Variants of a minibinder against a plasmid stabilization protein

The target is a plasmid stabilization protein from Verrucomicrobiota.

Target sequence: MKIEWSTQARRDLKAIHDFIGRDSEHYAKLQVERLISRVESAARMPSRGHRVHELMECDLREVHEGGYRIIYHHDAERFQVVTIIHMKQRFTRRRLR

Starting binder: QYMFDRATFRRLVRAVRSGRLSLENGRRFFQLMAESWAASTLPEEEAAREQARAFDRFLFEHG

Folding the sequences together gives this model.
Amino acid sequence: MKIEWSTQARRDLKAIHDFIGRDSEHYAKLQVERLISRVESAARMPSRGHRVHELMECDLREVHEGGYRIIYHHDAERFQVVTIIHMKQRFTRRRLR
Amino acid sequence: QYMFDRATFRRLVRAVRSGRLSLENGRRFFQLMAESWAASTLPEEEAAREQARAFDRFLFEHG
């Protein structure tokens, strides 16, 4: 299954990296590596992620890592990371673009 | 703002750099800090105090 990263998800990774990196490049890299690893793990069994309750009409699922929600869509061929948001952030339709 | 108490995170970074905590234990507390902050329902000031106390306990046990 091919893993694809949306433009928004790439921006989200950079923002997470830069936020932590103000104080430590080491932990910034560690968190990003953990998020990427969690995506790879989820892609092996994509139907096991929790459904995204905020947008039940969308076929979106989520897994968690380090206080972040990794929101994704999948089909038979592709696993697409849509956005990565903190558990305390509001999930909005803007993130789907 | 959302990830952790930044004052406690700076303490963690310094403790690892000084050798008070091993790199492995620093990584372990970083994960615990991030998860506990995300799960907290406490007001931000109280959540920060609790995270600082958690770090004190972790230093005692692993430092």
């Amino acid at each position: 299954m091919k893993i694809e990263w949306s433009t928004q998800a790439r921006r989200d990774l950079k923002a997470i990296h830069d936020f932590i990196g103000r104080d430590s490049e080491h932990y910034a890299k560690l968190q990003v590596e953990r998020l990427i690893s969690r995506v790879e793990s989820a892609a092996r069994m994509p139907s096991r992620g929790h459904r995204v309750h905020e947008l039940m009409e969308c076929d979106l699922r989520e897994v968690h890592e380090g206080g972040y929600r990794i929101i994704y869509h999948h089909d038979a061929e592709r696993f697409q990371v849509v956005t990565i948001i903190h558990m305390k952030q509001r999930f909005t339709r803007r993130r789907l673009r | 703002q959302y990830m952790f108490d930044r004052a406690t995170f700076r303490r963690l970074v310094r403790a690892v750099r000084s050798g008070r905590l091993s790199l492995e234990n620093g990584r372990r507390f970083f994960q615990l800090m991030a998860e506990s902050w995300a799960a907290s329902t406490l007001p931000e000031e109280e959540a920060a105090r609790e995270q600082a106390r958690a770090f004190d306990r972790f230093l005692f046990e692993h430092g």

All structures and binding outcomes described here are computed, not measured.

The first variant, A34M, replaces an alanine in the binder's second helix that rests against target Gly66. The predicted effect on binding is favorable, and it becomes the baseline. Met34 reaches target Gln31, although backbone hydrogen bonds to target His86 and Lys88 are lost. The longer side chain probably fills space that alanine leaves open.

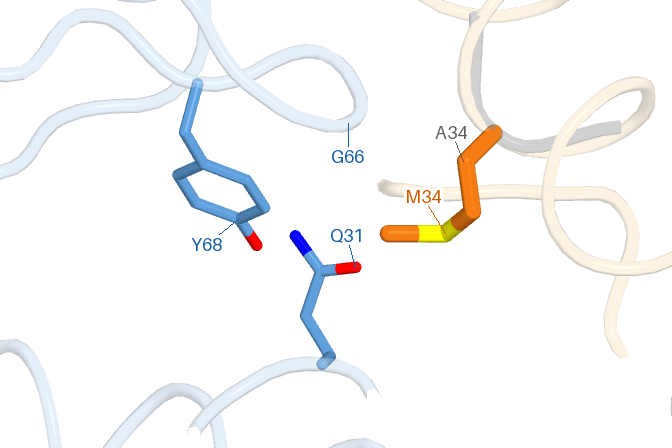
A34M near target Gln31, Gly66 and Tyr68, with the old side chain gray, the new one orange and target residues blue. Here and below, any dashes link polar atoms that lie close in one sampled model; the text goes by what most predictions agree on, which may be fewer bonds.

F30V shrinks a second-helix residue that touches target Ile20, Tyr27, Leu30 and Gln31. The variant is predicted to be a much weaker binder than the baseline. No reliable bound structure emerges, but valine is plausibly too short to cover this largely nonpolar patch.

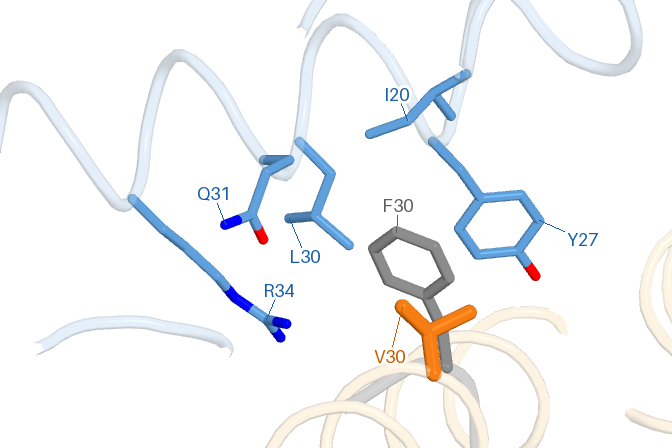
F30V laid onto the baseline pose, with target Ile20, Tyr27, Leu30, Gln31 and Arg34.

R27Y replaces a second-helix arginine that hydrogen-bonds to target His26 and leans on Leu30. With this swap, the modelled association deteriorates sharply. The binder cannot be placed with confidence, perhaps because a rigid ring cannot reproduce arginine's contact with the histidine.

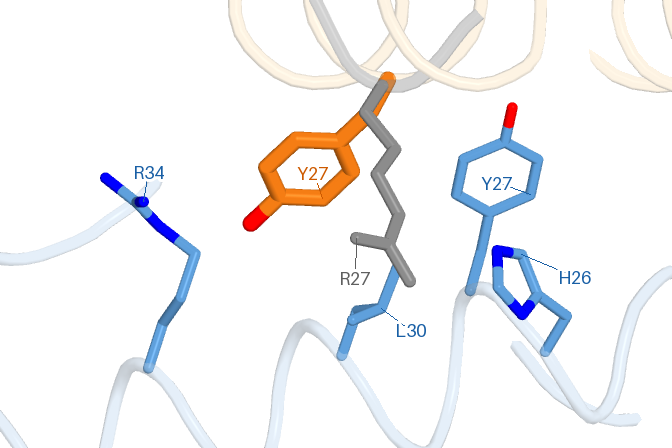
R27Y beside target His26, Tyr27, Leu30 and Arg34.

R27D reverses the charge of the same residue facing target His26 and Leu30. This variant wins on predicted affinity and is carried forward. Asp27 keeps both contacts, binder Leu12 and the Gly26 backbone now engage target Tyr27, and binder Ser40 regains its backbone hydrogen bond to target Lys88. A shorter side chain may let the helices settle together, and its negative charge may suit nearby target Arg34.

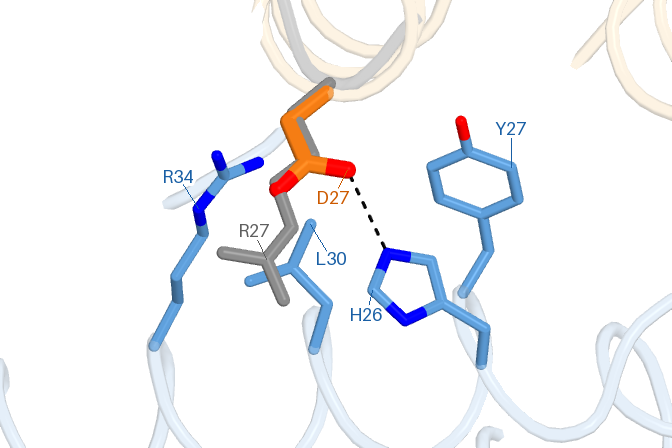
R27D beside target His26, Tyr27, Leu30 and Arg34.

A38H enlarges an alanine late in the second helix that sits against target Gly67 and Met87. The computed effect is strongly unfavorable. The model gives no dependable pose, and a likely reason is that the ring lacks room against these target loops.

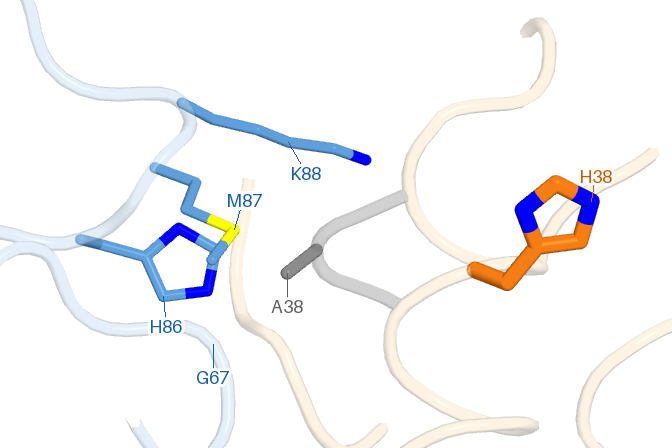
A38H laid onto the baseline pose, with target Gly67, His86, Met87 and Lys88.

F9G removes a first-helix ring that contacts target Ile20, Asp23, Ser24 and Tyr27. The variant is expected to bind far more weakly than the baseline. Gly9 makes no lasting contact, binder Phe4 leaves target Ile20, and binder Arg10 loses its salt bridge to target Asp23. The ring appears to anchor this region, and glycine may also loosen the helix.

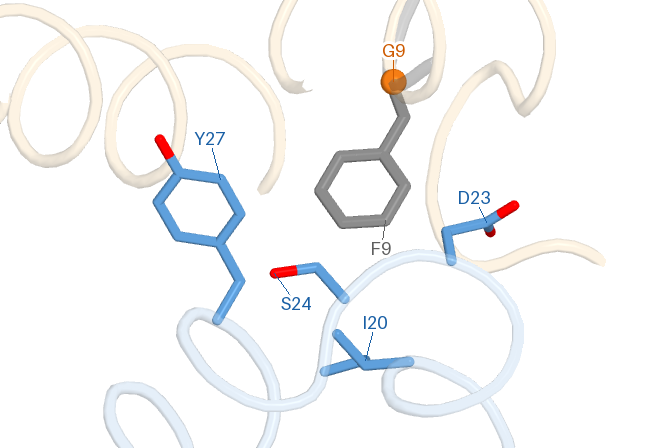
F9G with target Ile20, Asp23, Ser24 and Tyr27.

D27L puts a nonpolar side chain in place of the aspartate that bonds to target His26 and touches Leu30. Predicted association falls steeply, and no trustworthy pose remains. Leucine's side chain cannot form hydrogen bonds, which suggests that nonpolar contact alone is insufficient here.

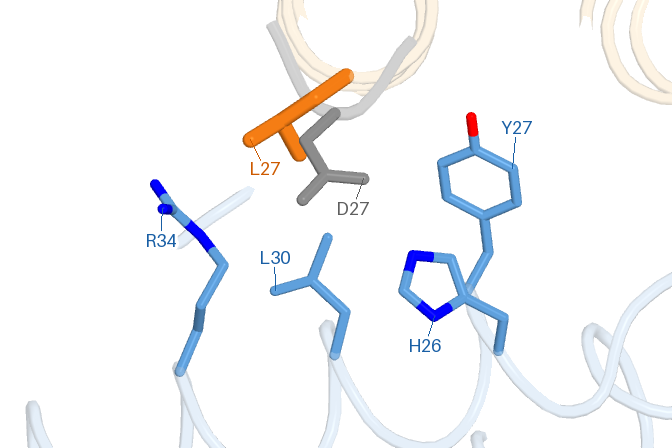
D27L beside target His26, Tyr27, Leu30 and Arg34.

R6M/V13M changes two first-helix residues. Arg6 hydrogen-bonds to the backbone of target Phe19 and forms a salt bridge with Asp23, while Val13 touches target Tyr27. The pair loses to the baseline on predicted affinity. Met6 only grazes the arginine's partners, Met13 spreads across target Asp23, Ser24 and Tyr27, and binder Phe4 and Phe9 leave target Ile20. Losing arginine's polar bonds may outweigh the added packing, but the swaps cannot be judged separately.

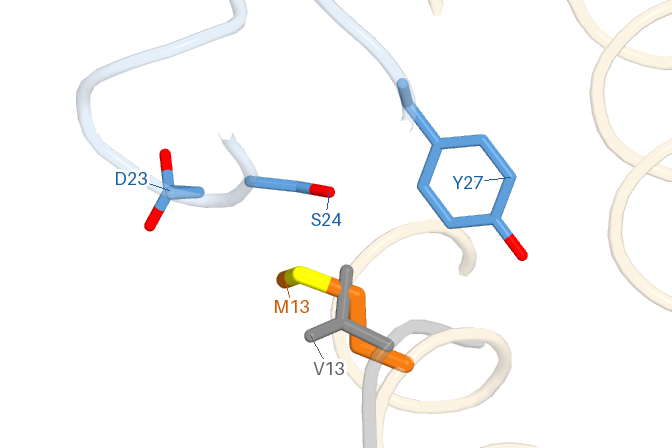
V13M with target Asp23, Ser24 and Tyr27.

L32Y alters a second-helix leucine with no persistent target contact. Its predicted effect on binding is very unfavorable, and the binder's placement becomes uncertain. Interface contacts do not explain this; the swap may disturb the binder's own fold.

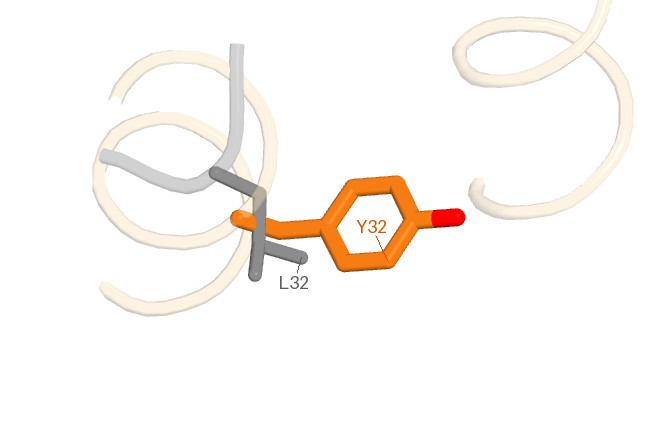
L32Y laid onto the baseline pose, with no target residue close enough to draw.

Q1N/Y2P changes the binder's opening loop, where Gln1 brushes target Phe19 and Tyr2 brushes target His86. The variant is a stronger predicted binder and becomes the baseline. Asn1 and Pro2 make only faint contact, with target Lys88 and Phe19 respectively, while binder Met3 gains packing against target His86. Proline may stiffen the loop and position Met3, though the pair was changed together.

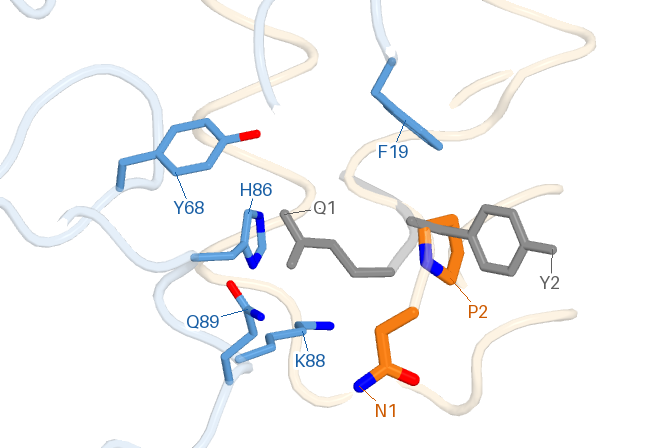
Q1N/Y2P with target Phe19, Tyr68, His86, Lys88 and Gln89.

R6W/F30Y replaces the arginine contacting target Phe19, Arg22 and Asp23, and the phenylalanine contacting target Ile20, Tyr27 and Gln31. Modelled association worsens greatly. Trp6 lies against target Phe19 and Asp23 without the polar bonds, and Tyr30 hydrogen-bonds to target Gln31 but leaves Ile20. Either loss could contribute.

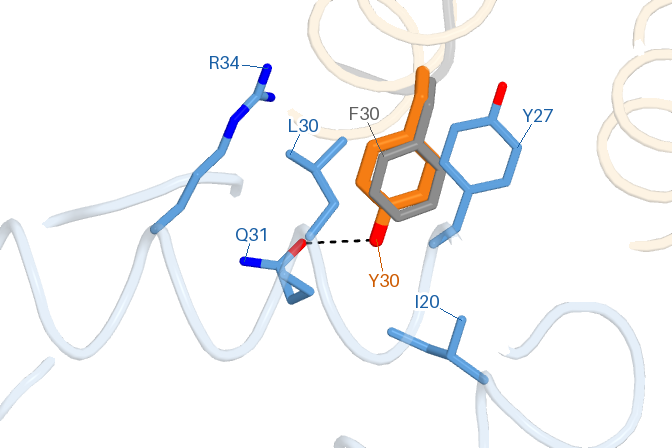
F30Y with target Ile20, Tyr27, Leu30, Gln31 and Arg34.

N1Q restores glutamine at the binder's tip, where asparagine lightly touches target Lys88. It roughly ties on predicted affinity, so the baseline keeps Asn1. Gln1 has no consistent partner, and the tie suggests that Pro2 supplies the earlier pair's gain.

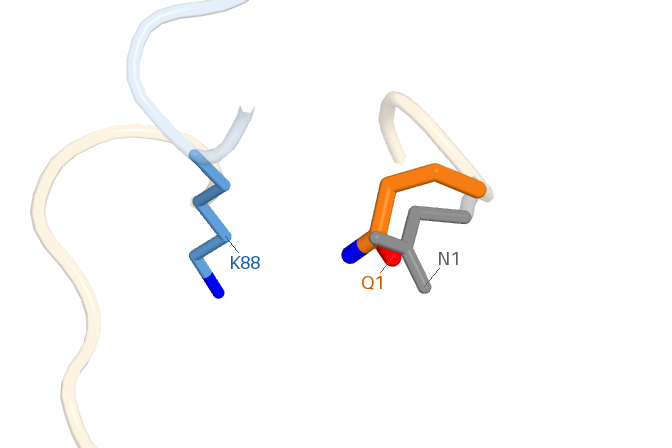
N1Q near target Lys88.

A38Y places a large aromatic ring where alanine meets target Gly67 and Met87. The computed effect on binding is highly unfavorable. Tyr38 touches the same two residues and gains no partner, consistent with a gap that suits only a small side chain.

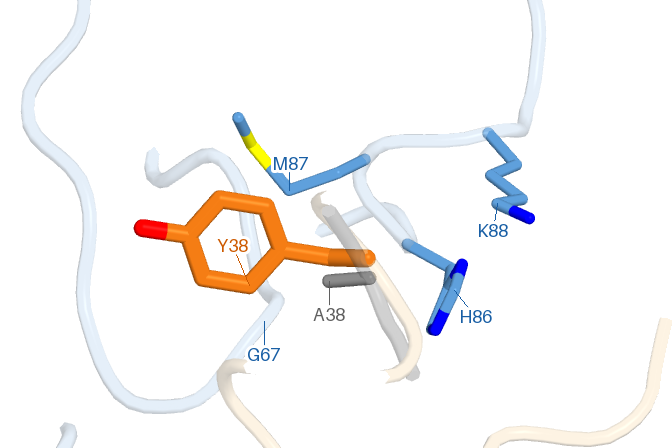
A38Y with target Gly67, His86, Met87 and Lys88.

L12F/M34Q changes first-helix Leu12, which touches target Tyr27, and Met34, which in this baseline rests on target Tyr68. The variant is predicted to bind much more weakly. Phe12 stays on target Tyr27, but binder Val13 and Gly26 lose their contacts with it. Gln34 trades target Tyr68 for hydrogen bonds to target Gln31 and the Gly66 backbone. Crowding by the new ring, loss of methionine's nonpolar packing, or both may be responsible.

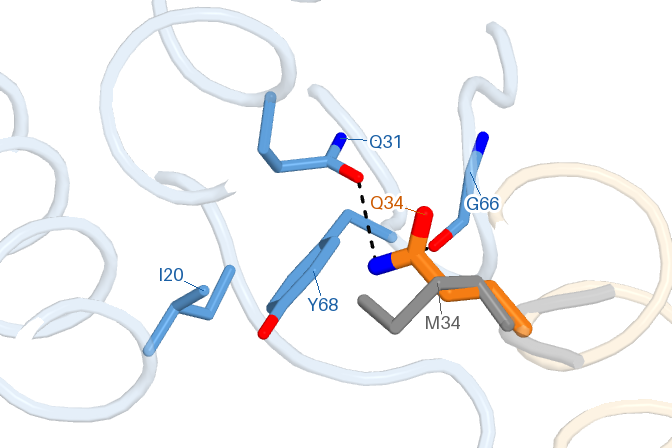
M34Q with target Ile20, Gln31, Gly66 and Tyr68.

R6N shortens and neutralizes the residue that bonds to target Phe19 and Asp23 and lies along Arg22. Association deteriorates severely in the prediction. Asn6 merely skims target Phe19, apparently lacking the reach and charge to replace arginine's bonds.

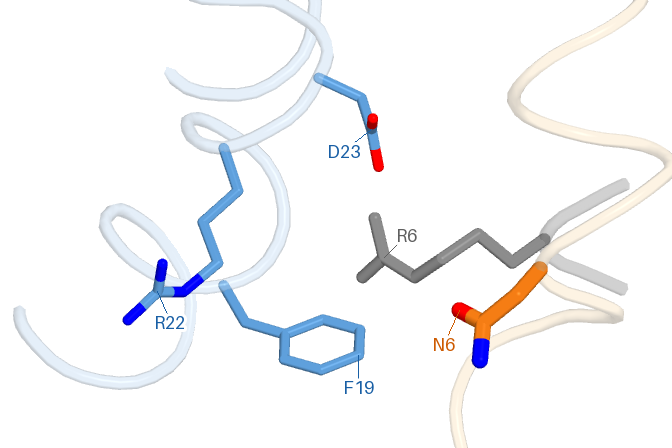
R6N with target Phe19, Arg22 and Asp23.

A38H is tried again, now on the baseline carrying Q1N/Y2P, where Ala38 still meets target Gly67 and Met87. It loses heavily on predicted affinity. His38 keeps both contacts, but binder Phe30 leaves target Ile20 and binder Arg6 stops packing against target Arg22. The added bulk may shift the binder across the interface.

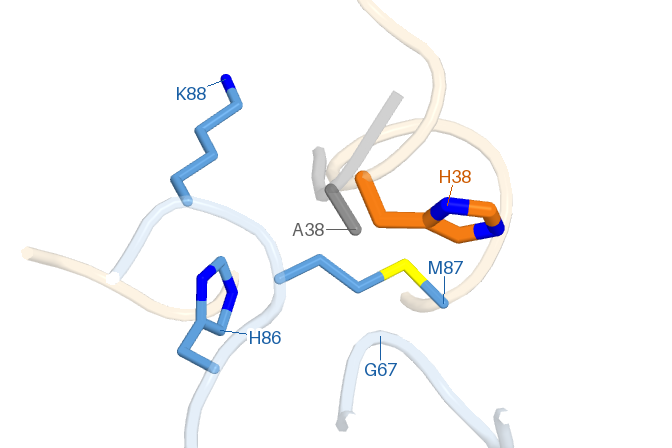
A38H with target Gly67, His86, Met87 and Lys88.

R6H substitutes a compact ring for the arginine spanning target Phe19, Arg22 and Asp23. The predicted effect is unfavorable. His6 loses both polar bonds but still packs against target Phe19, which may explain why it costs less than asparagine.

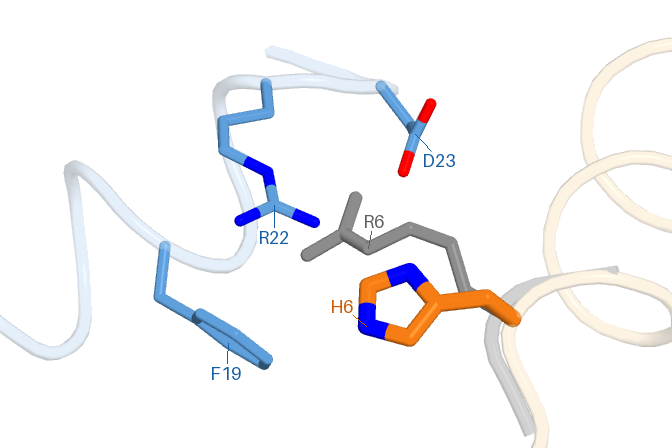
R6H with target Phe19, Arg22 and Asp23.

R6E/F30Y reverses the charge paired with target Asp23 and adds a hydroxyl to the ring on target Ile20, Tyr27 and Gln31. The variant is a weaker predicted binder than the baseline. Glu6 scarcely reaches target Phe19, and Tyr30 again leaves target Ile20 while bonding to Gln31. Binder Arg17 gains a hydrogen bond to the backbone of target Asp23, possibly softening the loss relative to R6W/F30Y.

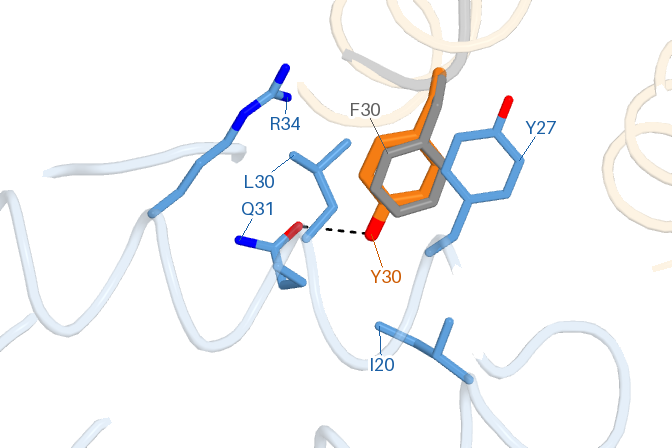
F30Y, from R6E/F30Y, with target Ile20, Tyr27, Leu30, Gln31 and Arg34.

F30M exchanges the ring on target Ile20, Tyr27 and Gln31 for a flexible nonpolar chain. Modelled association weakens by a wide margin. Met30 retains the first two contacts but loses the third. Together with F30V, this suggests that the patch needs phenylalanine's broad, flat shape as well as its hydrophobicity.

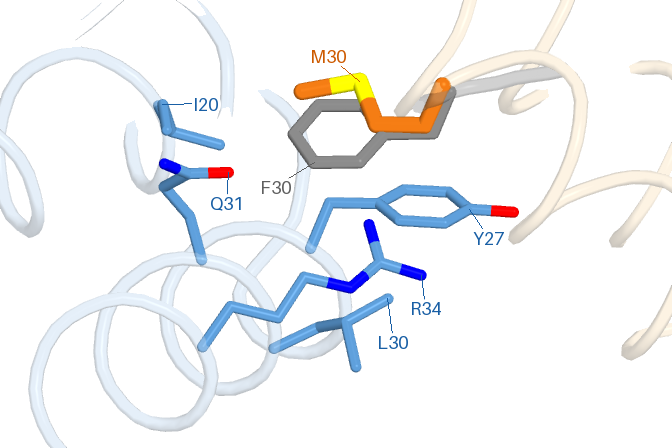
F30M with target Ile20, Tyr27, Leu30, Gln31 and Arg34.

The best design in the series carries Q1N/Y2P/R27D/A34M. It ranks far above the start in predicted binding, and its interface is modelled with confidence.

Final binder: NPMFDRATFRRLVRAVRSGRLSLENGDRFFQLMMESWAASTLPEEEAAREQARAFDRFLFEHG

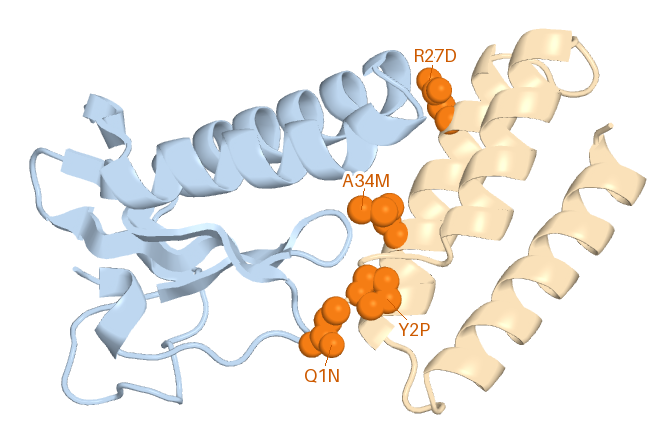
The final complex, with the target pale blue, the binder pale orange and side chains that differ from the start as orange spheres.

The predictions favor a binder that covers target Ile20 and Tyr27 with phenylalanines at positions 9 and 30, supported by Leu12 and Val13. Around that core, they favor arginine at 6 to reach target Asp23 and the Phe19 backbone, and aspartate at 27 to hydrogen-bond with target His26. Methionine is preferred at binder position 34, alanine at 38, and probably proline at 2. Binder Met3, Phe4, Arg10 and Gln31 also contact the target, but no swap tests them.

The predictions argue against rings at binder position 38, smaller or flexible replacements for the two core phenylalanines, leucine or tyrosine at 27, and giving up Arg6. They also disfavor tyrosine in place of Leu32, even though that leucine has no regular partner on the target. Added hydrogen bonds are no guarantee of better predicted binding: the double swaps that gain them at 30 or 34 also give up existing contacts, and all rank below their baseline.